Mutating an Antibody Fv Against a Halobacterial O-Acetyltransferase

The target is an O-acetyltransferase from Halobacteria, possibly a single domain of it: MTEDPRDRFDEWEQPEIRDGELTEYNWVVHKPEGLELAKYVDIGAFTVINAHAGILIESGVQIGPHCDIHSNSTIDGEEGPIVIRDGARIGSHTTILPNVEIGENALVGSHSLVCEDVPPGEFVTGVPATLKE

The starting Fv, numbered sequentially along each chain, is: VH: EVQLQESGPSLVKPSQTLSLTCSVTGDSIKNSILSWIRKFPGNKLEYMGYIFNDEVTYYHPSLKSRISITRDTSKNQHYLQLSSVTTEDTATYYCANIRDPYWGEGTLVTVSA VL: DIVLTQSPATLSVTPGDSVSLSCRASQSVRYRVHWYQQKSHESPRLLIKYAKYLESGIPSRFSGSGSGTDFTLSINSVETEDFGMYFCQQKKDQILTFGGGTKLEIK

Here is the predicted structure of the unmutated complex.
Amino acid sequence: MTEDPRDRFDEWEQPEIRDGELTEYNWVVHKPEGLELAKYVDIGAFTVINAHAGILIESGVQIGPHCDIHSNSTIDGEEGPIVIRDGARIGSHTTILPNVEIGENALVGSHSLVCEDVPPGEFVTGVPATLKE
Amino acid sequence: EVQLQESGPSLVKPSQTLSLTCSVTGDSIKNSILSWIRKFPGNKLEYMGYIFNDEVTYYHPSLKSRISITRDTSKNQHYLQLSSVTTEDTATYYCANIRDPYWGEGTLVTVSA
Amino acid sequence: DIVLTQSPATLSVTPGDSVSLSCRASQSVRYRVHWYQQKSHESPRLLIKYAKYLESGIPSRFSGSGSGTDFTLSINSVETEDFGMYFCQQKKDQILTFGGGTKLEIK
């Protein structure tokens, strides 16, 4: 069996998601009715997904552990949908802010703060995340 | 191949509610963020809002008191309602998925007495 | 709202000419600008996303540049099918805004 994330899910089963409760894979979703989760998505443990303003995660996306993906920030009142396109890979300990689109096959380095869209196929990293030179 | 088609009345009287339907073929609307955009005479485009799903919608603040965007996934349609229209609402109305991007052909709606 | 100002409003050219269309934002949108073409009686067609990324199926004579507040759409050697309206659109905020358009017309 290959280690390709999509191959790990050749027999994909949609996870059971209850508001504010850890899934069987130890990640959590707030307002799961705002989450549109495609097949073959790999989400790491202890990642928190706040889908109040909508989050779309397309096929083959890989999200590392300990990420914060929030479409709504109650502290500053920012909100907007997050879209993570097919095949994007998000490193561990990454924060994705409201109204951000991560392009197809984009790569986000670990420990990044993503406050702007990432174009398709690009690599960003850092706080704030910027295109890698 | 995804296609979007707007339908509804071409003439609406002031103070009435404008109601438009967007019919989508070639893909399920469950997987899309669907928007309404209008083009005024003079070619100015205005983003009106979107529906992410039945629980999550966004409306431009200037329209928020008069606009409703809804959908019916069993018919693969989404809908625009704009109440209390005036002649300033005369425009070509488009439904679109601007993130993927697909636009309908647009439908001209004239508001006049 | 972020205001996008396009110039010129109208550009009259002969096929074969090369042209540049300008879009200026009222505040920085970094690279979150898209360019659309709209021919008469057609829906808008995406040409360029994120300032410089050519959409699949769009001829290579189209290119985009710029960042921050100043953006340019370039057409190298205009062809007869290129005449029509061109709009820029920003995606920094949920309130998406469009420029007023540039009409590219035959001289």

Every structure here is modelled, and every binding outcome is a prediction drawn from those models, not a measurement.

Design 1 makes VH F52N/VL Y31L in the starting Fv, our first reference. VH Phe52 rests against target Glu36, Gly54, Ile55 and Leu56, while VL Tyr31 contacts target Asp117 and Pro119 and hydrogen bonds to the Asp117 backbone. If these mutations are made, binding is likely to be far poorer. The model finds no reliable pose. Losing an aromatic ring from each chain probably removes too much contact surface, though the two effects cannot be separated.

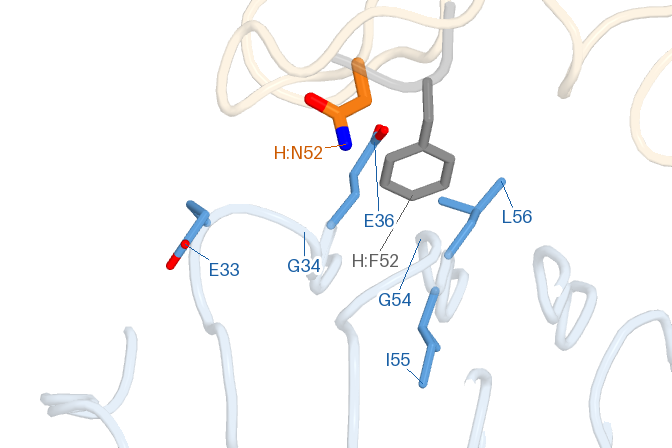
VH F52N near target Glu36, Gly54, Ile55 and Leu56, with the old side chain gray, the new one orange and target residues blue. These views use one predicted model apiece and draw its polar contacts as dashes; the discussion ignores those that don't recur across predictions.

Design 2 is VH I33M/R99K. Ile33 in CDR-H1 lies against target Pro81, and Arg99 in CDR-H3 makes a backbone hydrogen bond to target Arg85. This pair is predicted to weaken the interaction. Both contacts survive, so they do not explain the result. The cost may lie elsewhere, as hydrogen bonds disappear from VH Asn53 to target Glu36 and from VL Arg32 and Lys92 to target Asn99.

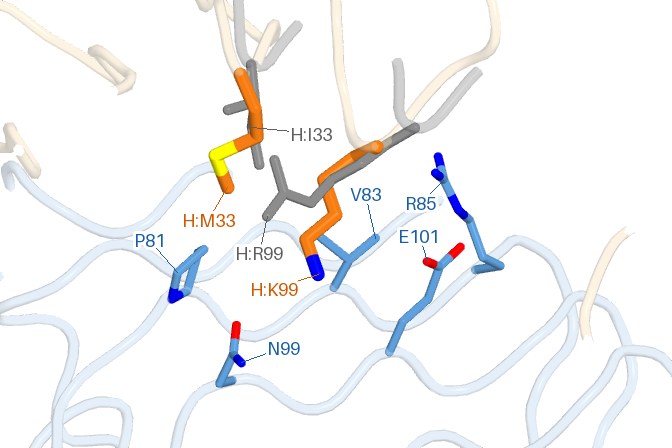
VH I33M/R99K with target Pro81, Val83 and Arg85.

Design 3 combines VH F52N with VL R32Y. Besides Phe52 and its contacts around target Ile55, this replaces a CDR-L1 arginine that forms a salt bridge with target Asp117, touches Glu116 and hydrogen bonds to the Asn99 backbone. In the predictions it falls far behind the reference, again without a dependable pose. F52N is common to designs 1 and 3, which makes it suspect, but removing a positive charge beside two acidic residues could also be costly.

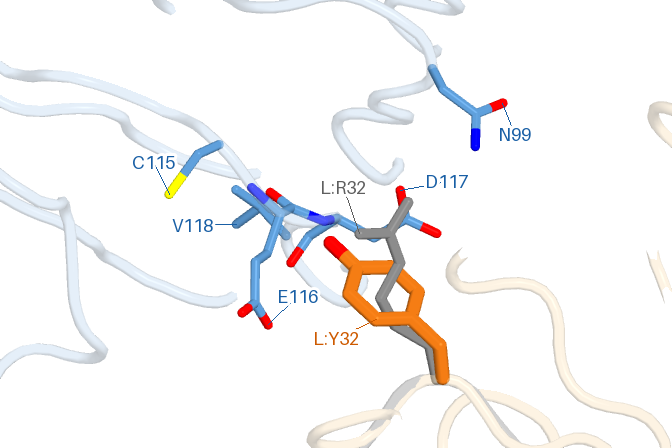
VL R32Y laid onto the reference pose, beside target Asn99, Glu116 and Asp117.

Design 4 is VH K30R/V56Y/VL R30M. VH Lys30 only grazes target Glu36, VH Val56 sits against Ala53, and VL Arg30 forms a salt bridge with Glu116. The model estimates little change in binding. VH Arg30 now pairs with target Glu36, and VH Tyr56 adds a hydrogen bond to Glu79. However, VL Met30 touches Glu116 without a salt bridge, and VH Asn53 and VL Arg32 lose hydrogen bonds. Gains and losses plausibly cancel, and the reference stays.

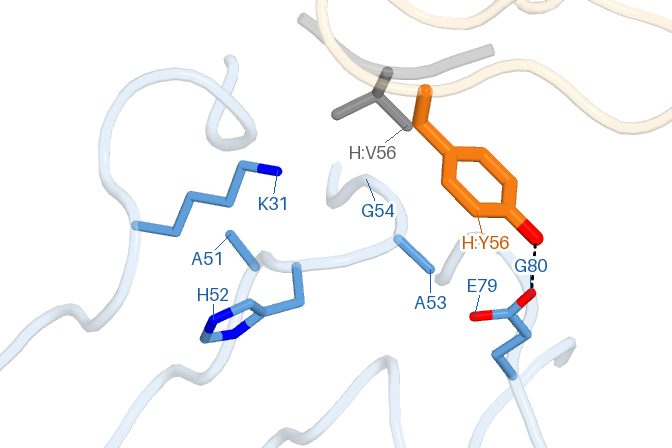
VH V56Y with target Ala53 and Glu79.

Design 5 makes the single mutation VH N53F. This CDR-H2 asparagine hydrogen bonds to target Glu36 and to the backbone of Glu33. As a variant of the reference, it is expected to be a much weaker binder. No convincing pose emerges. A bulky nonpolar ring cannot replace the amide's hydrogen bonds and probably fits badly against this acidic edge of the site.

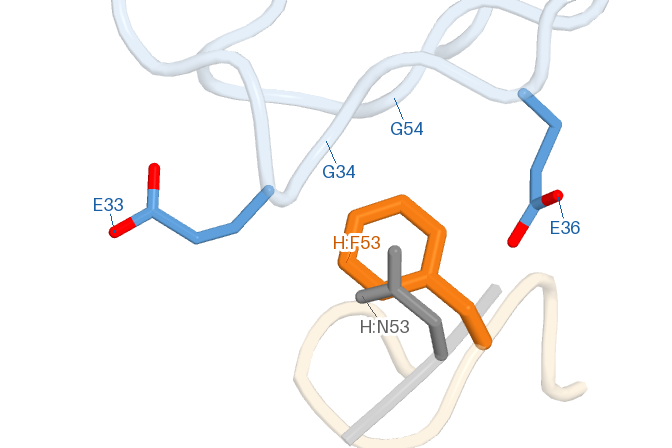
VH N53F beside target Glu33 and Glu36.

Design 6 is VH N31V/R99H/VL Y50H. VH Asn31 brushes target Leu56, VH Arg99 has its backbone bond to Arg85, and VL Tyr50 lies across Asp117, Pro119 and Pro120. With these mutations, binding is likely to be comparable. VH Val31 makes no lasting contact, and VH His99 exchanges the backbone bond for packing on target Val83 and Glu101. VL His50 gives up the prolines but hydrogen bonds to target Asp117, while VL Gln94 leaves Gly80. The exchanges appear to balance, and none is kept.

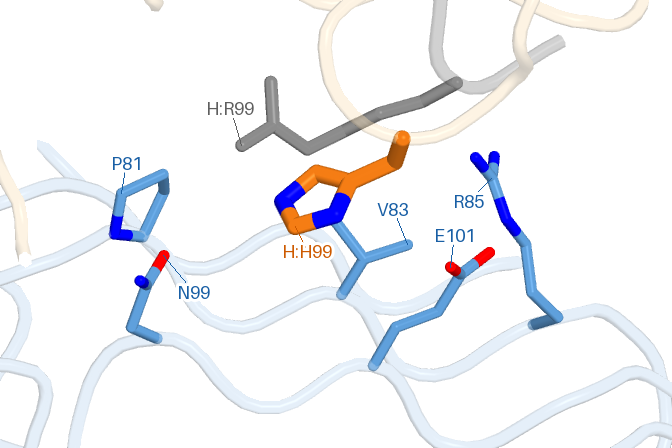
VH R99H with target Val83, Arg85 and Glu101.

Design 7 pairs VH V56Y with VL D93S. Val56 touches target Ala53, and Asp93 in CDR-L3 is only marginally in contact with target Asn99. The modelled effect is a weaker interaction. This time VH Tyr56 does not bond to target Glu79, and VL Ser93 has no steady partner. VL Lys91 loses its salt bridge to target Asp117, and hydrogen bonds from VH Asn53 and VL Lys92 vanish, so the penalty may be indirect.

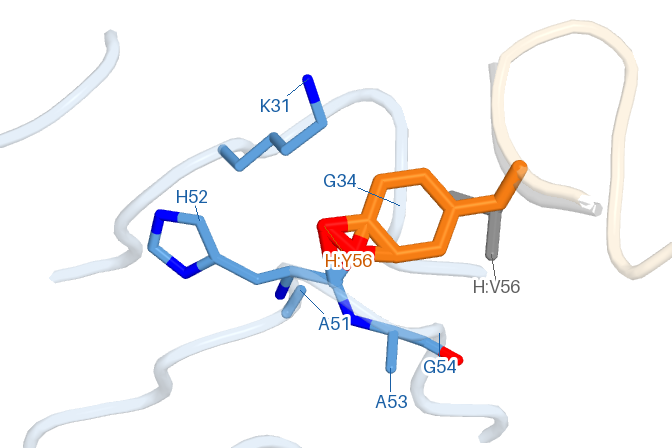
VH V56Y near target His52, Ala53 and Gly54.

Design 8 is VH R99Y/VL Q94V. Arg99 holds target Arg85 through a backbone hydrogen bond, and Gln94 rests on target Gly80. This design is predicted to outperform the reference, and it becomes the new one. VH Tyr99 keeps the backbone bond and adds packing on target Val83, VL Val94 still covers Gly80, and VH Tyr58 comes against Glu79. A neutral ring may suit a spot between a valine and an arginine better than another positive charge, although either mutation could supply the gain.

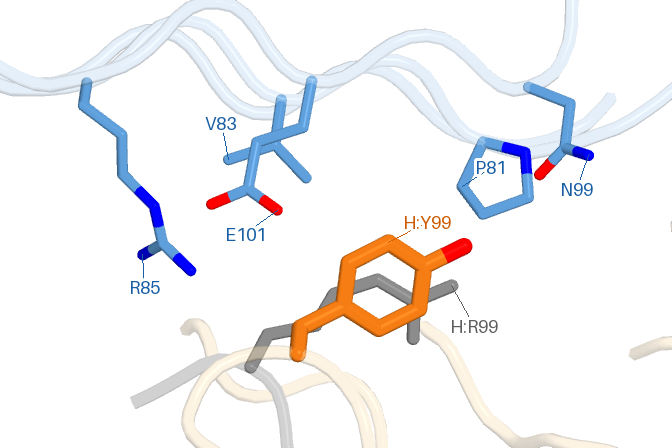
VH R99Y with target Val83, Arg85 and Glu101.

Design 9 adds VH S32P, replacing a CDR-H1 serine that has no persistent contact with the target. The model estimates that it boosts binding, so it too is carried forward. VH Pro32 settles against target Leu56. Its nonpolar ring complements the leucine, and its restricted backbone may also steady the loop. Because the mutation is made alone, the gain can be assigned to it.

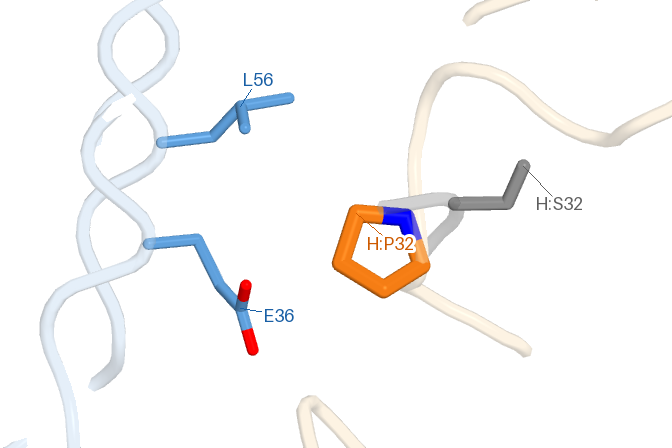
VH S32P with target Glu36 and Leu56.

Design 10 is VH Y99R/VL V94I. In the current reference, Tyr99 lies on target Val83 and Glu101 and keeps its backbone bond to Arg85, while Val94 covers Gly80. The variant is predicted to be a far weaker binder. VH Arg99 gains a salt bridge to target Glu101 but loses the packing, and VL Ile94 only skims Gly80 and its neighbors. VH contacts with target Lys31, Leu56 and Glu79 also go. The new charge pair apparently cannot make up for the looser fit.

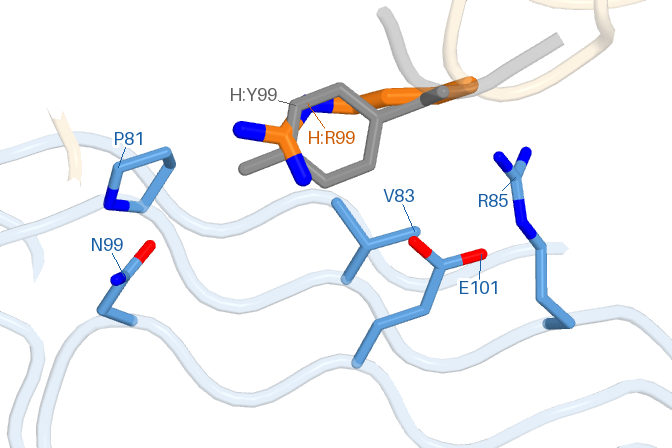
VH Y99R with target Val83, Arg85 and Glu101.

Design 11 makes VH Y99Q alone, replacing the ring that sits on target Val83 and Glu101. If this mutation is made, binding is likely to be poorer. VH Gln99 hardly reaches the target, and VL Lys49, Tyr50 and Lys91 lose polar contacts with target Glu101, Asp117 and Asn99, respectively. This isolates the value of the tyrosine, whose ring probably both fills space and supports neighboring VL contacts.

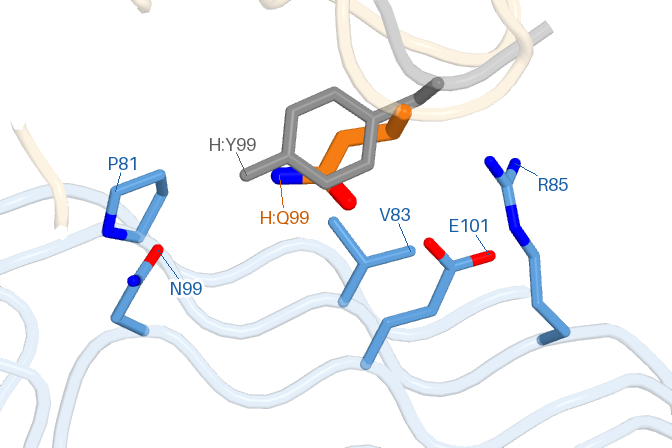
VH Y99Q with target Pro81, Val83, Arg85 and Glu101.

Design 12 is VH Y50N/VL R32K/D93G. VH Tyr50 contacts target Pro81 and hydrogen bonds to the Ala53 backbone. VL Arg32 forms salt bridges with target Glu116 and Asp117 and bonds to the backbones of Asn99 and Cys115, while VL Asp93 makes a backbone bond to Asn99 but lies near the like charge of Glu78. Together the mutations leave the predicted interaction about as it was, and the reference stands.

VH Asn50 and VL Gly93 contribute little contact, and VL Lys32 keeps the salt bridge to target Glu116 alone. The VH loops also shift, with Pro32 moving from target Leu56 to Glu36 and Asn31 bonding to Glu58. That bond and relief of the repulsion near target Glu78 may offset the losses, but the contacts do not fully explain the tie.

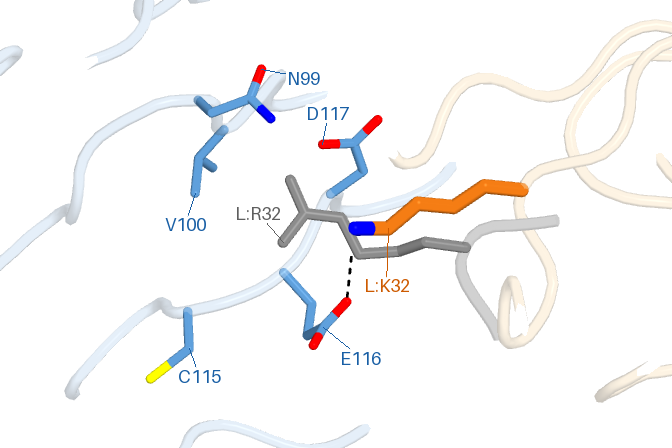
VL R32K with target Asn99, Cys115, Glu116 and Asp117.

Design 13 is VH K30R/VL Y50F/K92L. VH Lys30 sits at the fringe near target Glu58. VL Tyr50 now hydrogen bonds to target Glu101 and Asp117 and touches Pro119, and VL Lys92 makes a backbone bond to Asn99. In the model this set underperforms the reference by a wide margin. VH Arg30 gains salt bridges to target Glu58 and Glu104 but approaches the positive Arg85. VL Phe50, lacking a hydroxyl, only packs on Asp117, and VL Leu92 and Tyr31 lose their hydrogen bonds. The eroded VL polar network is a likely cause, though no single mutation can be blamed.

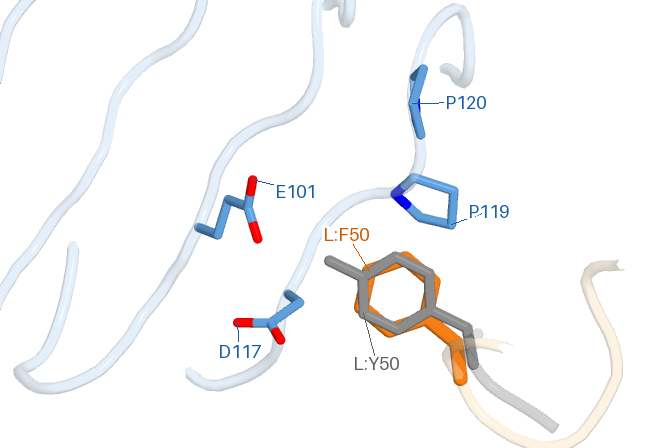
VL Y50F with target Glu101, Asp117 and Pro119.

Design 14 is VH N31A/Y58F/VL R30S. VH Asn31 touches target Leu56, VH Tyr58 leans on Glu79, and VL Arg30 has its salt bridge to Glu116. The model estimates improved binding, and this design becomes the reference. VH Ala31 makes no stable contact, VH Phe58 stays on target Glu79, and VL Ser30 hydrogen bonds to Glu116. Elsewhere, VH Pro32 and Phe52 extend to target Glu36 and Leu35, and VL Lys91 pairs with Glu101, although some backbone hydrogen bonds lapse. Smaller side chains may let their neighbors seat better, but the credit belongs to the set.

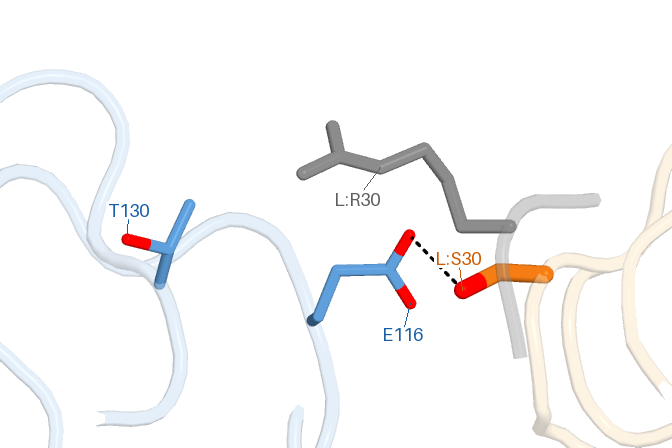
VL R30S with target Glu116 and Thr130.

Design 15 is VL Y31F/K49R. Tyr31 hydrogen bonds to the target Asp117 backbone and contacts Pro119 and Leu131. Lys49, a framework residue, pairs with target Glu101 while lying near Arg85. This variant is expected to bind about as well as the reference, and is not adopted. VL Phe31 loses the hydrogen bond but packs on target Asp117 and Pro119, and VL Arg49 loses the salt bridge. VH Asn53 regains a bond to the target Glu33 backbone, which may compensate. At VL position 31, the ring seems to matter more than the hydroxyl.

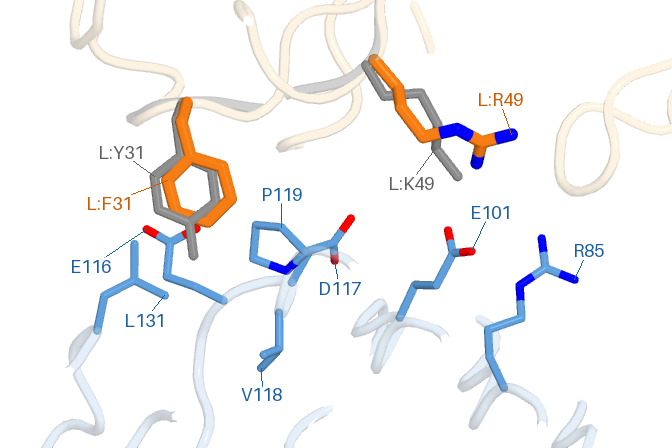
VL Y31F/K49R with target Arg85, Glu101, Asp117 and Pro119.

Design 16 is VH P32V/Y50N. Pro32 lies against target Glu36 and Leu56, and Tyr50 contacts Pro81 and bonds to the Ala53 backbone. With both mutations, binding is likely to be poorer. VH Val32 keeps only target Glu36, VH Asn50 falls out of contact, and VL Val94 leaves Gly80, although VL Tyr53 gains packing on Glu122. Since Y50N is tolerated in design 12, losing the proline is a plausible cause, but the accompanying mutations differ.

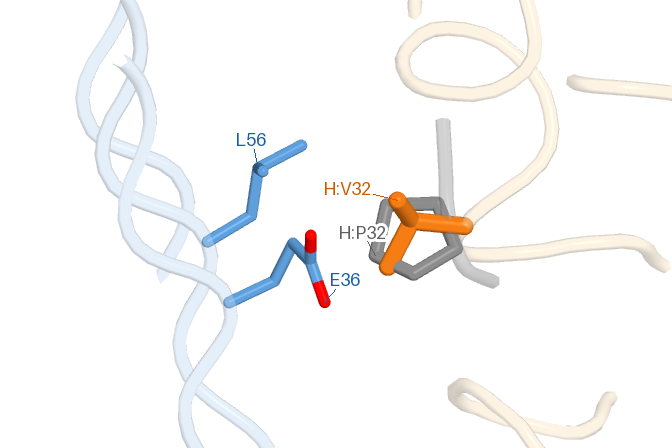
VH P32V with target Glu36 and Leu56.

The best design overall is design 14, which carries VH N31A/S32P/Y58F/R99Y and VL R30S/Q94V. It has a confidently modelled interface and is predicted to bind far better than the starting Fv.

Its sequence is: VH: EVQLQESGPSLVKPSQTLSLTCSVTGDSIKAPILSWIRKFPGNKLEYMGYIFNDEVTFYHPSLKSRISITRDTSKNQHYLQLSSVTTEDTATYYCANIYDPYWGEGTLVTVSA VL: DIVLTQSPATLSVTPGDSVSLSCRASQSVSYRVHWYQQKSHESPRLLIKYAKYLESGIPSRFSGSGSGTDFTLSINSVETEDFGMYFCQQKKDVILTFGGGTKLEIK

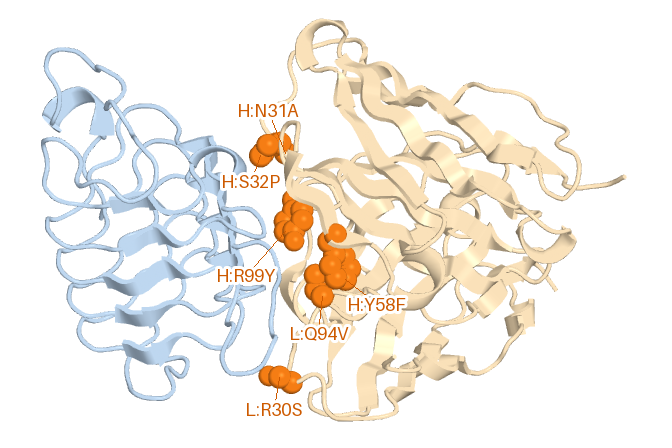
The final complex, with the target pale blue, the binder pale orange and side chains that differ from the start as orange spheres.

Against this target, the predictions favor rings and close packing from VH. The clearest cases are Pro32 beside target Glu36 and Leu56, Tyr99 over Val83 and Glu101, and the small polar Asn53 bonded to Glu36. Phe52 on the surface around target Ile55 also looks important, though it is never mutated alone. VH Ile33 and Tyr50 at target Pro81, VH Phe58 at Glu79, VL Val94 at Gly80, and a salt bridge from VH Asp100 to Arg85 support the fit.

From VL, the predictions favor positive charges and hydrogen-bond donors facing target Glu101, Glu116 and Asp117, supplied by Arg32, Lys49, Tyr50 and Lys91. Aromatic rings at VL positions 31, 50 and 53 cover the area around target Pro119, while a small serine suffices at VL position 30.

The models argue against a bulky nonpolar residue at VH position 53 and a long flexible one at VH position 99. They also disfavor combinations that remove VH Phe52 or strip hydrogen bonds from VL positions 50 and 92. Although the site is acidic, adding arginine for an extra salt bridge brings no predicted gain in the combinations tried.